# Nanobody design review: bacterial cytidine deaminase

Target, a bacterial cytidine deaminase: MMDTKALIQETLDLRQKAYAIYSNFHVGAILVTEDDQKYKGVNIEISSYGLTICAERLAVFKARADGIEKFKAIFIASDSEKITSPCGACRQVLWELAGDIDVFMINRHGEYKKMKMSQLLPVGFDRSFL

Starting nanobody, numbered sequentially along the chain: QVQLVESGGGLVQAGGSLRLSCAVSGRTFSLASLGWFRQAPGKEREFVAGIEVLDGRTYVADSAKGRFTISRDNAKNSVYLQMDSLKPEDTALYYCAASEFGSPDGLFDPEKYDYWGQGTQVTVSS

Predicted complex (target, then binder):
């Protein structure tokens, strides 16, 4: 059973492990599998900015490398005062690799919004593929 | 859109009790917090009690602790405020509110609530 309050706090604490020396902006992500396993990611910045990996992509890639394909939620916490959503690239990766999971977007104070991944995906997909 | 409709207000003697009800309808999936606020004439809207949708934790303002209890009936999509040991200072227009924002320690700022009812009057006479 998923303990949302504990996961929020754990995701906030995870930000400390981010390698964010260029932006000083720390993001933690915890991807929760259908079987309640947790895959953790943090942003890892490289000076060649196109090689930087975001927290949520790191989490889902680690899970996929372990052969896990079924997920129910991702928790994403940042240093921001505002609740911010994943960027477009991260939304696409999460949609393709994790599907229509619950997305908890958490600000620095632990306030959050919950949305389905399908609500975060920009309008532009042809509904005939579904 | 989410719609909220309050009921159960009225006139009551000091020391008495009232139970307010709030019917919640519409697109409720994204709601994370439900709460009761009140506003007396000439005063700002203030938090009374709230409930986190996902885990059911409740929060009550210091002025109402031990006297007011918030609860939710998921089957009826309803939120209740049980008000006991009422005082004249509790006289106000009571609003049900809902937010897409959640907080592990409670959500007290009215500006964080997205949806509001029309209010139900509670009057406590001495």
């Amino acid at each position: 059973m998923m303990d949302t309050k504990a996961l929020i706090q754990e995701t906030l604490d995870l930000r400390q492990k981010a390698y964010a020396i260029y932006s000083n902006f720390h993001v933690g992500a915890i991807l929760v599998t259908e079987d309640d396993q947790k895959y953790k990611g943090v942003n890892i910045e490289i000076s060649s900015y196109g090689l930087t990996i975001c927290a949520e992509r790191l989490a889902v890639f680690k899970a996929r490398a372990d052969g896990i394909e079924k997920f129910k939620a991702i928790f994403i916490a940042s240093d921001s005062e505002k609740i911010t959503s994943p960027c477009g690239a991260c939304r696409q990766v999460l949609w393709e690799l994790a599907g229509d999971i619950d997305v908890f977007m958490i600000n620095r104070h632990g306030e959050y919004k919950k949305m389905k991944m399908s609500q975060l995906l920009p309008v532009g997909f042809d509904r005939s593929f579904l | 859109q989410v719609q909220l409709v309050e009921s159960g207000g009225g006139l009551v003697q000091a020391g008495g009790s009232l139970r307010l009800s709030c019917a919640v309808s519409g697109r409720t999936f994204s709601l994370a917090s439900l709460g009761w606020f009140r506003q007396a004439p000439g005063k700002e809207r203030e938090f009374v009690a709230g409930i986190e949708v996902l885990d059911g934790r409740t929060y009550v303002a210091d002025s109402a602790k031990g006297r007011f209890t918030i609860s939710r009936d998921n089957a009826k999509n309803s939120v209740y405020l049980q008000m006991d040991s009422l005082k004249p200072e509790d006289t106000a227009l009571y609003y049900c509110a809902a937010s897409e924002f959640g907080s592990p320690d409670g959500l007290f700022d009215p500006e964080k609530y997205d949806y509001w009812g029309q209010g139900t009057q509670v009057t406590v006479s001495s």

All structures and binding effects here are computed rather than measured, and may be mistaken.

## CDR3 and the target strand around E111

The first design makes the change L107I, and predicted binding worsens. In CDR3, L107 only grazes target E111, and the isoleucine variant has no reliable pose. So slight a contact does not explain the loss.

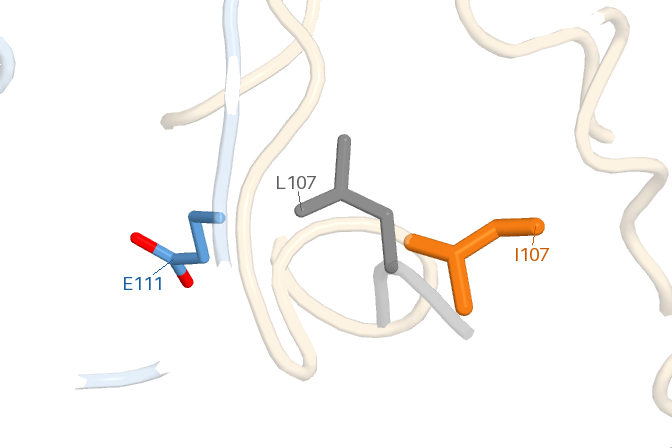
L107I laid onto the earlier pose near target E111, with the old side chain gray, the new one orange and target residues blue. Here and below, any dashes link polar atoms that lie close in one sampled model; the description keeps to bonds found in a majority of the models.

Once K112D is introduced, the nanobody becomes a much weaker binder in the prediction. Binder K112, in CDR3, forms a salt bridge with target E111, whereas the variant cannot be placed with any certainty. Reversing the charge probably turns attraction into repulsion.

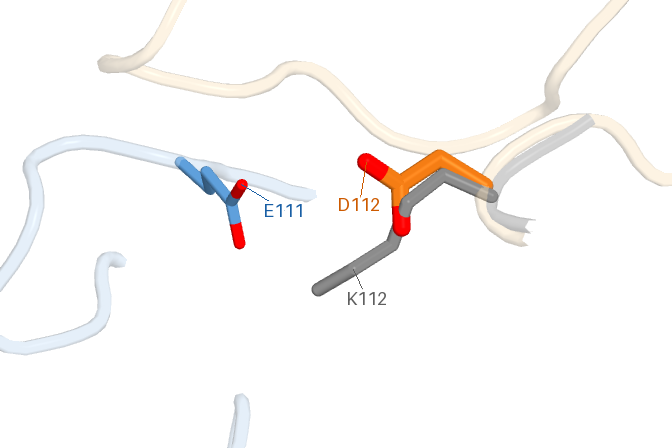
K112D laid onto the earlier pose, with target E111.

Predicted binding strength for G102L with S103G seems far lower than for the working design. Binder G102 makes a backbone-to-backbone hydrogen bond with target Y112, while S103 brushes target G110, E111 and Y112. No dependable pose remains. Leucine may obstruct the close approach of the backbones, though the two changes are not tested separately.

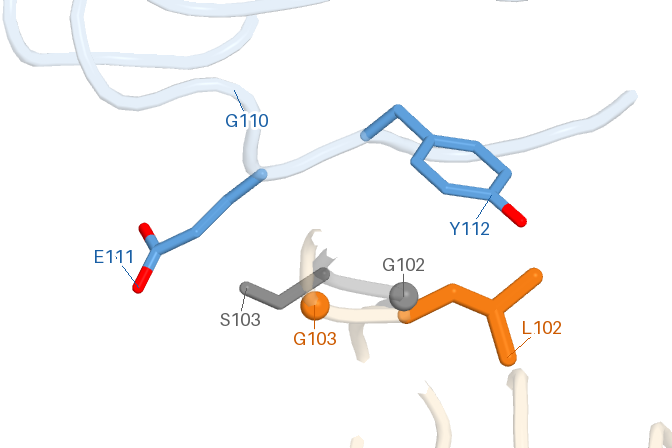
G102L and S103G beside target G110, E111 and Y112.

## CDR1, CDR2 and CDR3 across the helix and strand

For S30N with L54A, the predicted outcome is a gain of affinity. In CDR1, S30 only skims target K114 and Q119, while asparagine hydrogen-bonds to the K114 backbone and to Q119. In CDR2, L54 rests against target F104 and Y112, and alanine against T4 and F104. Elsewhere, binder E52 now packs against target Y112, binder P104 meets target I8, and binder R57 forms a salt bridge with target D3. Either change could be responsible, and both enter the working design.

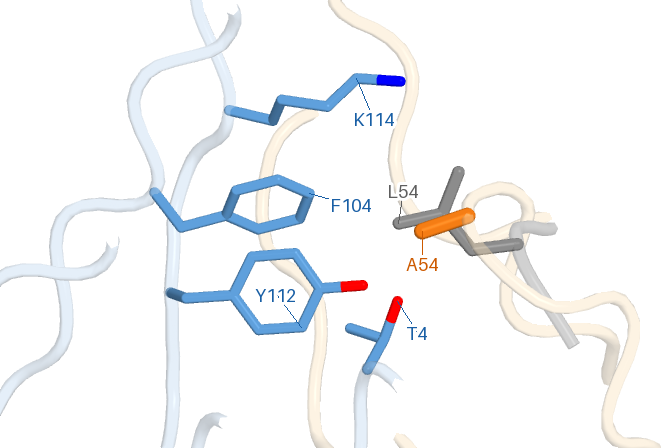
L54A with target T4, F104, Y112 and K114.

The expected effect of A32V with G102S is much weaker binding. A32 in CDR1 lies against target Y112, the same residue whose backbone pairs with binder G102. The variant has no trustworthy pose, and this design alone cannot show which change is responsible.

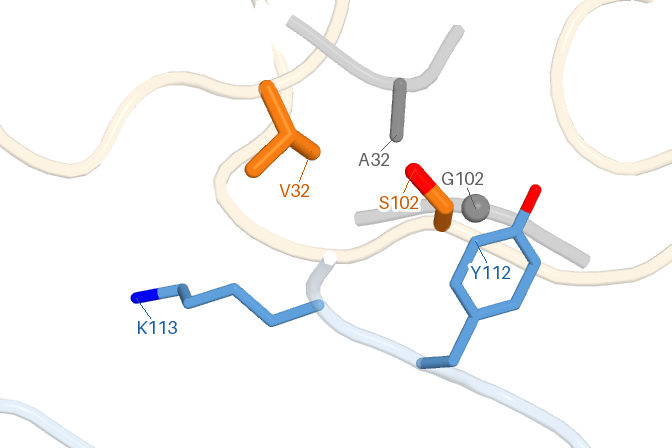
G102S and A32V near target Y112 and K113.

Together, A32P and D55T severely compromise predicted affinity. Beforehand, binder A32 contacts target Y112, and D55 in CDR2 rests on target T4, near the like charge of target D3. Afterwards the placement is uncertain. Proline may distort CDR1, but threonine could also contribute.

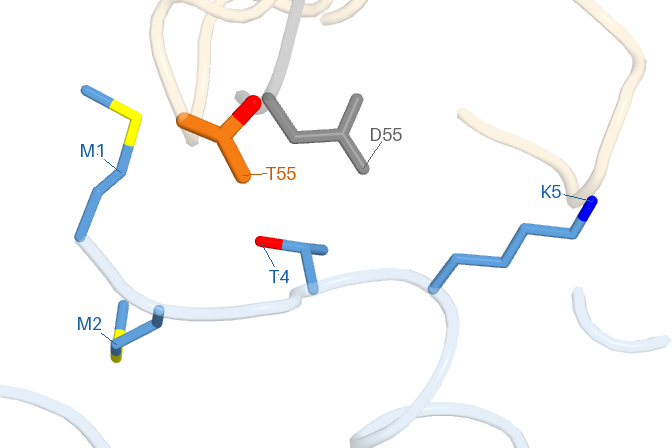
D55T with target M1, M2, T4 and K5.

With D55M alone, computed binding worsens sharply. Methionine lies against target K5 in place of T4, and binder R57 loses both its salt bridge to target D3 and its packing against K5. Removing the negative charge near D3 is apparently not enough to help.

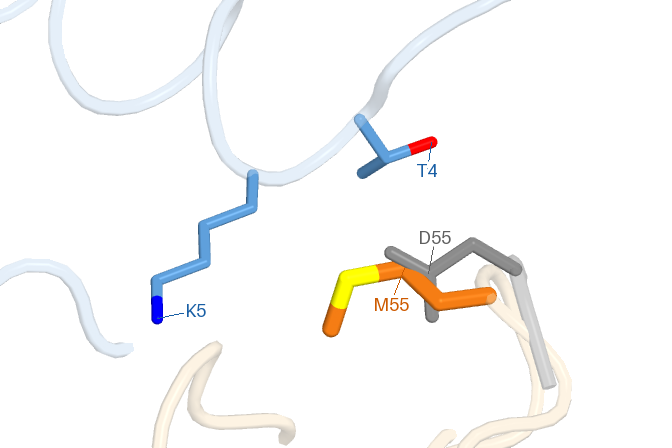
D55M beside target T4 and K5.

Once N30G and D105G are introduced, the modelled binder becomes far weaker. The changes remove the N30 side chain, which hydrogen-bonds to target K114 and Q119, and the salt bridge from binder D105 to target K5. No clear pose emerges, plausibly because of lost polar contacts and looser loops.

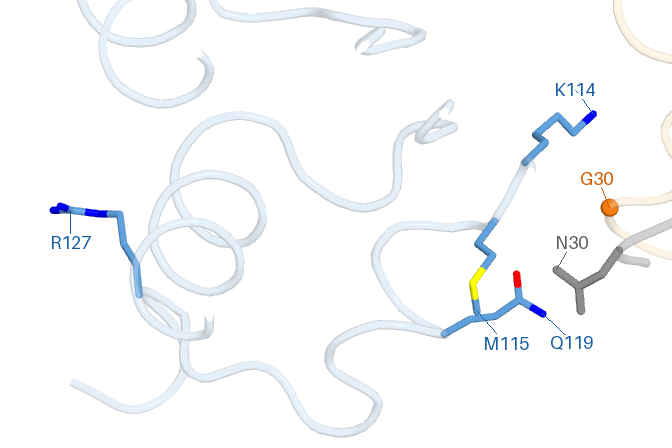
N30G with target K114, M115, Q119 and R127.

Computed binding strength for D55S with G102V seems far below that of the working design. Binder D55 touches target T4 and binder G102 pairs with target Y112, but the variant cannot be reliably positioned. Crowding at 102 is again a possible cause, and again a second change clouds the reading.

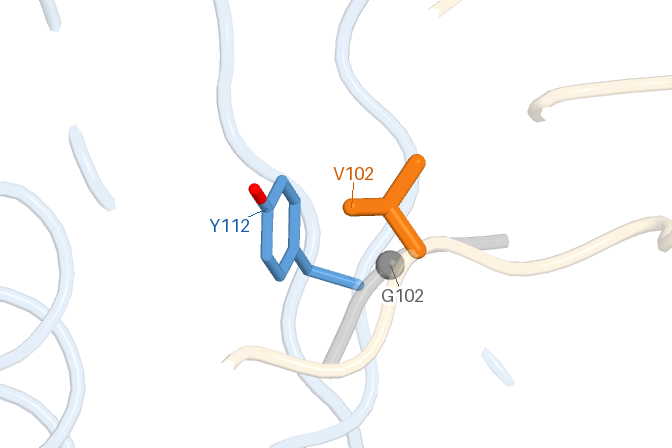
G102V next to target Y112.

## CDR2 and CDR3 around target Y112

For D55Y, the prediction is a gain of affinity. Where aspartate sits by target D3 and T4, tyrosine packs against I8 and Y112 and hydrogen-bonds to the G110 backbone. Binder A54 gains packing and a backbone hydrogen bond with target Y112, and binder F29 reaches target D102. In exchange, binder R57 loses its D3 salt bridge and K5 packing, and binder F101 leaves target K113. A ring with a polar tip seems to span helix and strand as methionine does not. Y55 is carried forward.

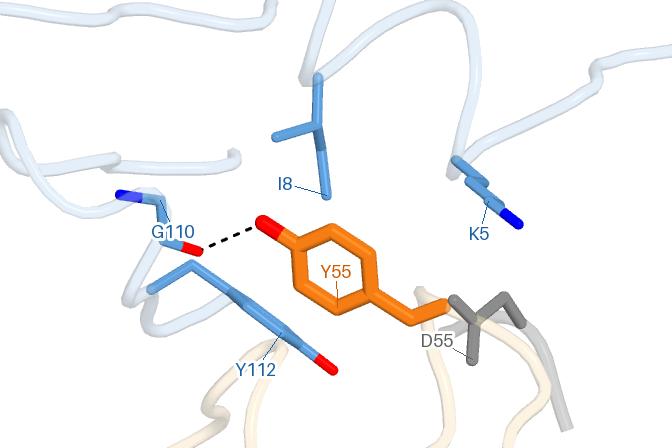
D55Y with target K5, I8, G110 and Y112, the old binder laid onto the new pose.

E100S with S103A is expected to make binding weaker. Binder E100 only brushes target Y112 and K113, whereas serine hydrogen-bonds to K113 and pairs backbones with K114. Position 103 stays in marginal contact with target E111 and Y112, and binder F101 regains target K113. The added contacts do not explain the loss.

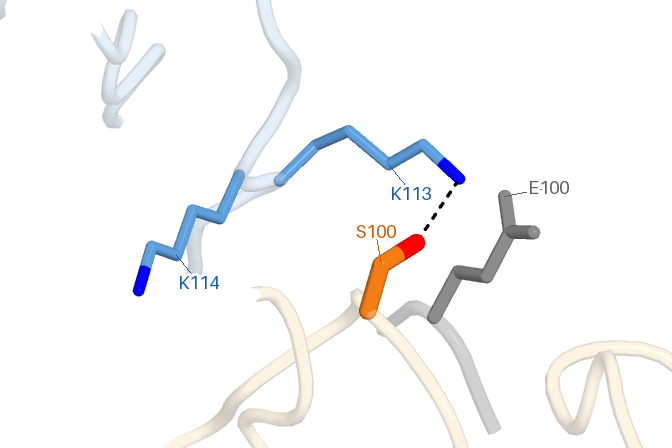
E100S beside target K113 and K114.

The Y55R and F101E changes greatly compromise modelled affinity. They replace the ring lying against target I8 and Y112 and the CDR3 ring lying against target I83 and E111, leaving no credible pose. Charged groups probably suit these packing sites poorly, with target K5 near one and E111 near the other, but their effects cannot be separated.

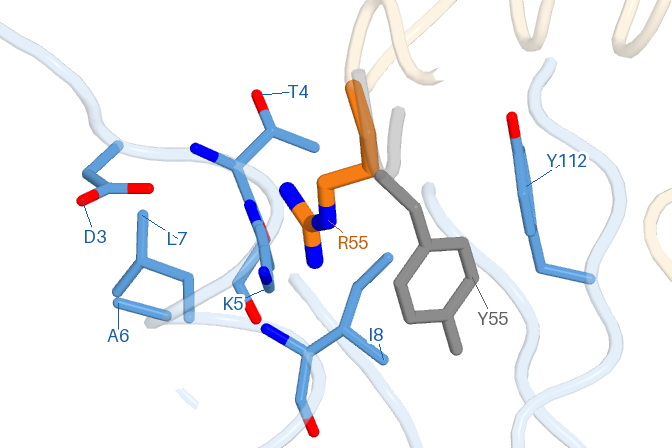
Y55R laid onto the earlier pose, with target D3 through I8 and Y112.

## CDR1 and CDR2 near target Y112 and K114

When A32V is made alone, predicted binding improves. Alanine contacts only target Y112, while valine also reaches K114, presumably filling spare room along the strand. V32 joins the working design. This points to G102S as the likelier cause of the earlier paired loss, although that design also lacks Y55.

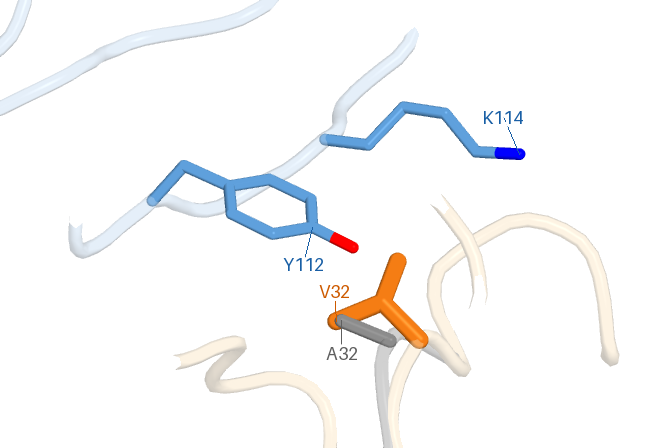
A32V with target Y112 and K114.

Once N30S and R57F are introduced, the nanobody is predicted to bind more tightly. The restored serine keeps the hydrogen bond to the target K114 backbone but gives up the one to Q119. Binder R57 sits near the like charge of target K5, while phenylalanine makes no lasting target contact. Relief of repulsion may explain the gain, though neither change is isolated. Both are kept.

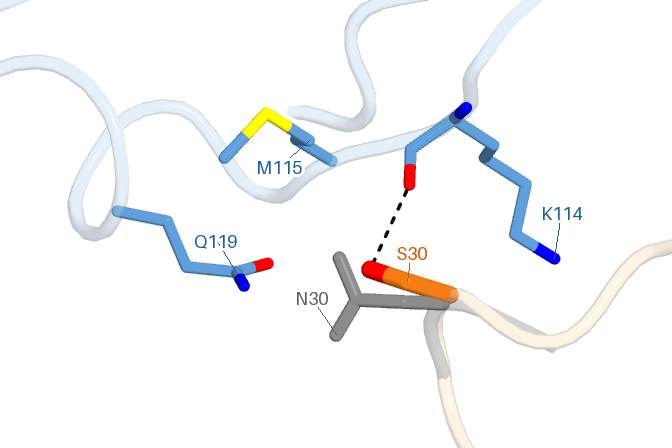
N30S near target K114, M115 and Q119.

Modelled binding strength for S30A with V53P seems much lower than for the working design. Binder S30 hydrogen-bonds to the target K114 backbone, and V53 in CDR2 hardly meets target Y112. The variant's pose is unresolved. Loss of the hydroxyl, a proline constraint on CDR2, or both could be responsible.

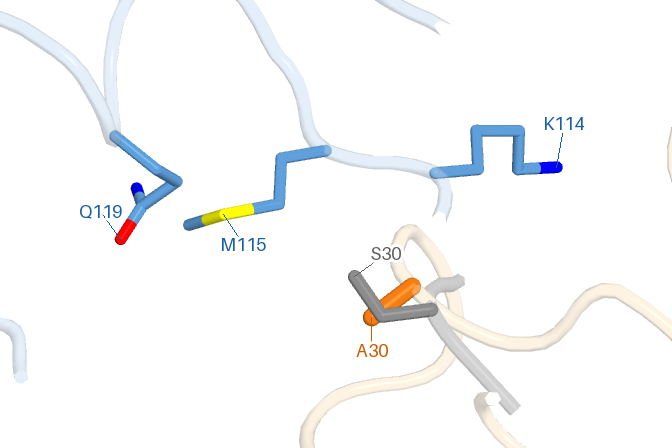
S30A near target K114, M115 and Q119.

## CDR3 and CDR2 at the center of the site

The expected effect of G102M is that binding gets far weaker. Glycine pairs with the target Y112 backbone, and methionine leaves no convincing pose. This single change agrees with the paired designs carrying leucine, serine or valine here, suggesting that the position needs glycine's small size or backbone freedom.

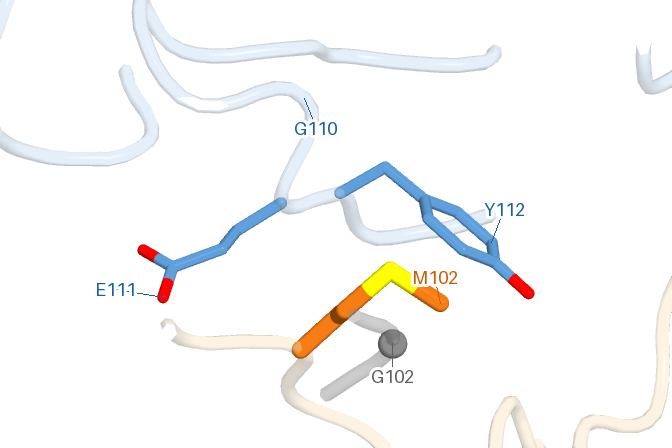
G102M laid onto the earlier pose, with target G110, E111 and Y112.

The A54F change heavily compromises computed affinity. Alanine packs against target Y112 and makes a backbone hydrogen bond to it. Phenylalanine instead meets target K72, A73, F75, D102 and F104, and the pose shifts. Binder F29 trades target D102, K114 and M115 for Q119, and new hydrogen bonds link binder L31 to target K114 and binder E52 to target T4. The bulky ring appears to lever the nanobody out of its seat.

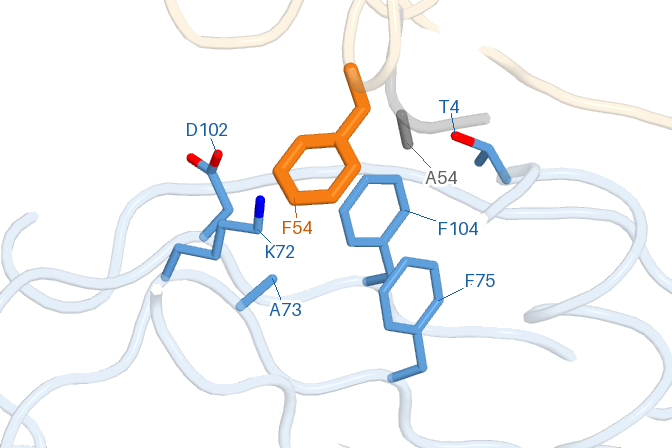
A54F with target T4, K72, A73, F75, D102 and F104, the old binder laid onto the new pose.

For Y55D, the predicted outcome is a large loss of affinity. Tyrosine contacts target K5, I8 and Y112 and hydrogen-bonds to the G110 backbone, while aspartate is left near the like charge of D3. Binder E52 and A54 lose their packing against target Y112, and A54 its hydrogen bond too. Contacts return from binder F101, P104 and K112 to target K113, K5 and E111, respectively, but apparently cannot compensate.

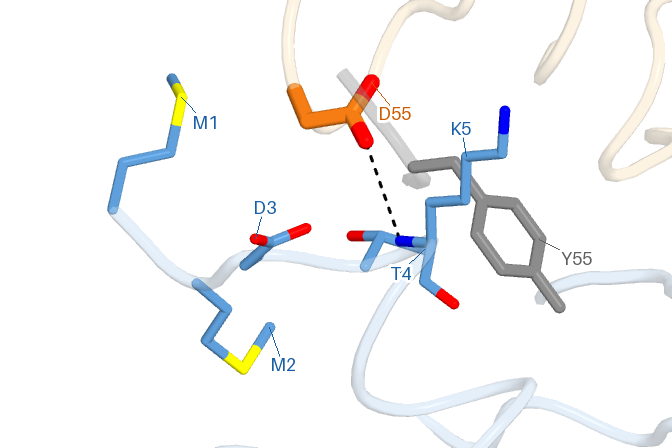
Y55D with target M1 through K5, the old binder laid onto the new pose.

## The whole interface

The best design carries A32V, L54A, D55Y and R57F. It has a well-defined modelled interface and is predicted to bind far better than the starting nanobody.

Final sequence: QVQLVESGGGLVQAGGSLRLSCAVSGRTFSLVSLGWFRQAPGKEREFVAGIEVAYGFTYVADSAKGRFTISRDNAKNSVYLQMDSLKPEDTALYYCAASEFGSPDGLFDPEKYDYWGQGTQVTVSS

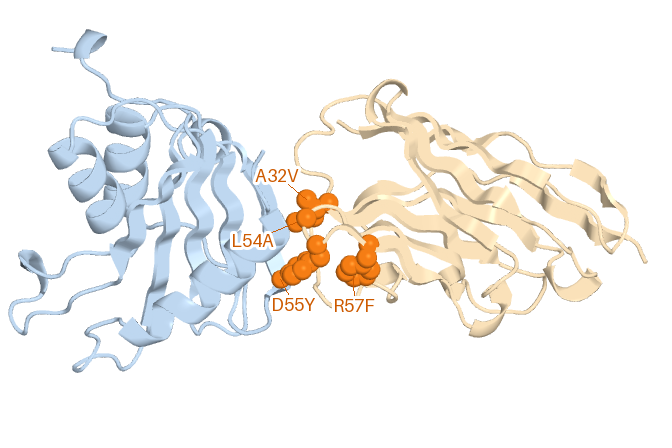
The final complex, with the target pale blue, the binder pale orange and side chains that differ from the start as orange spheres.

The predictions favor a binder that surrounds target Y112 and follows its strand from G110 to K116. The best-supported choices are glycine at binder position 102 for backbone pairing, tyrosine at 55 to bridge helix and strand, and valine at 32 to reach Y112 and K114. Position 54 does well with a small residue such as alanine.

Around that center, binder F29 packs against target D102 and K114 to K116, S30 hydrogen-bonds to the target K114 backbone, and E52 hydrogen-bonds to target Y112. In CDR3, F101 covers target I83 and E111, and P104 lies against target G110 and E111. These roles, and the case for an uncharged residue at 57, rest on modelled contacts or paired changes.

The predictions argue against any side chain at binder position 102, a bulky ring at 54, aspartate or methionine at 55, and aspartate at 112 near target E111. Proline at 32 or 53 and added charges at 55 or 101 are suspect, though seen only in pairs. Preserving the fit around target Y112 appears to matter more than adding contacts elsewhere.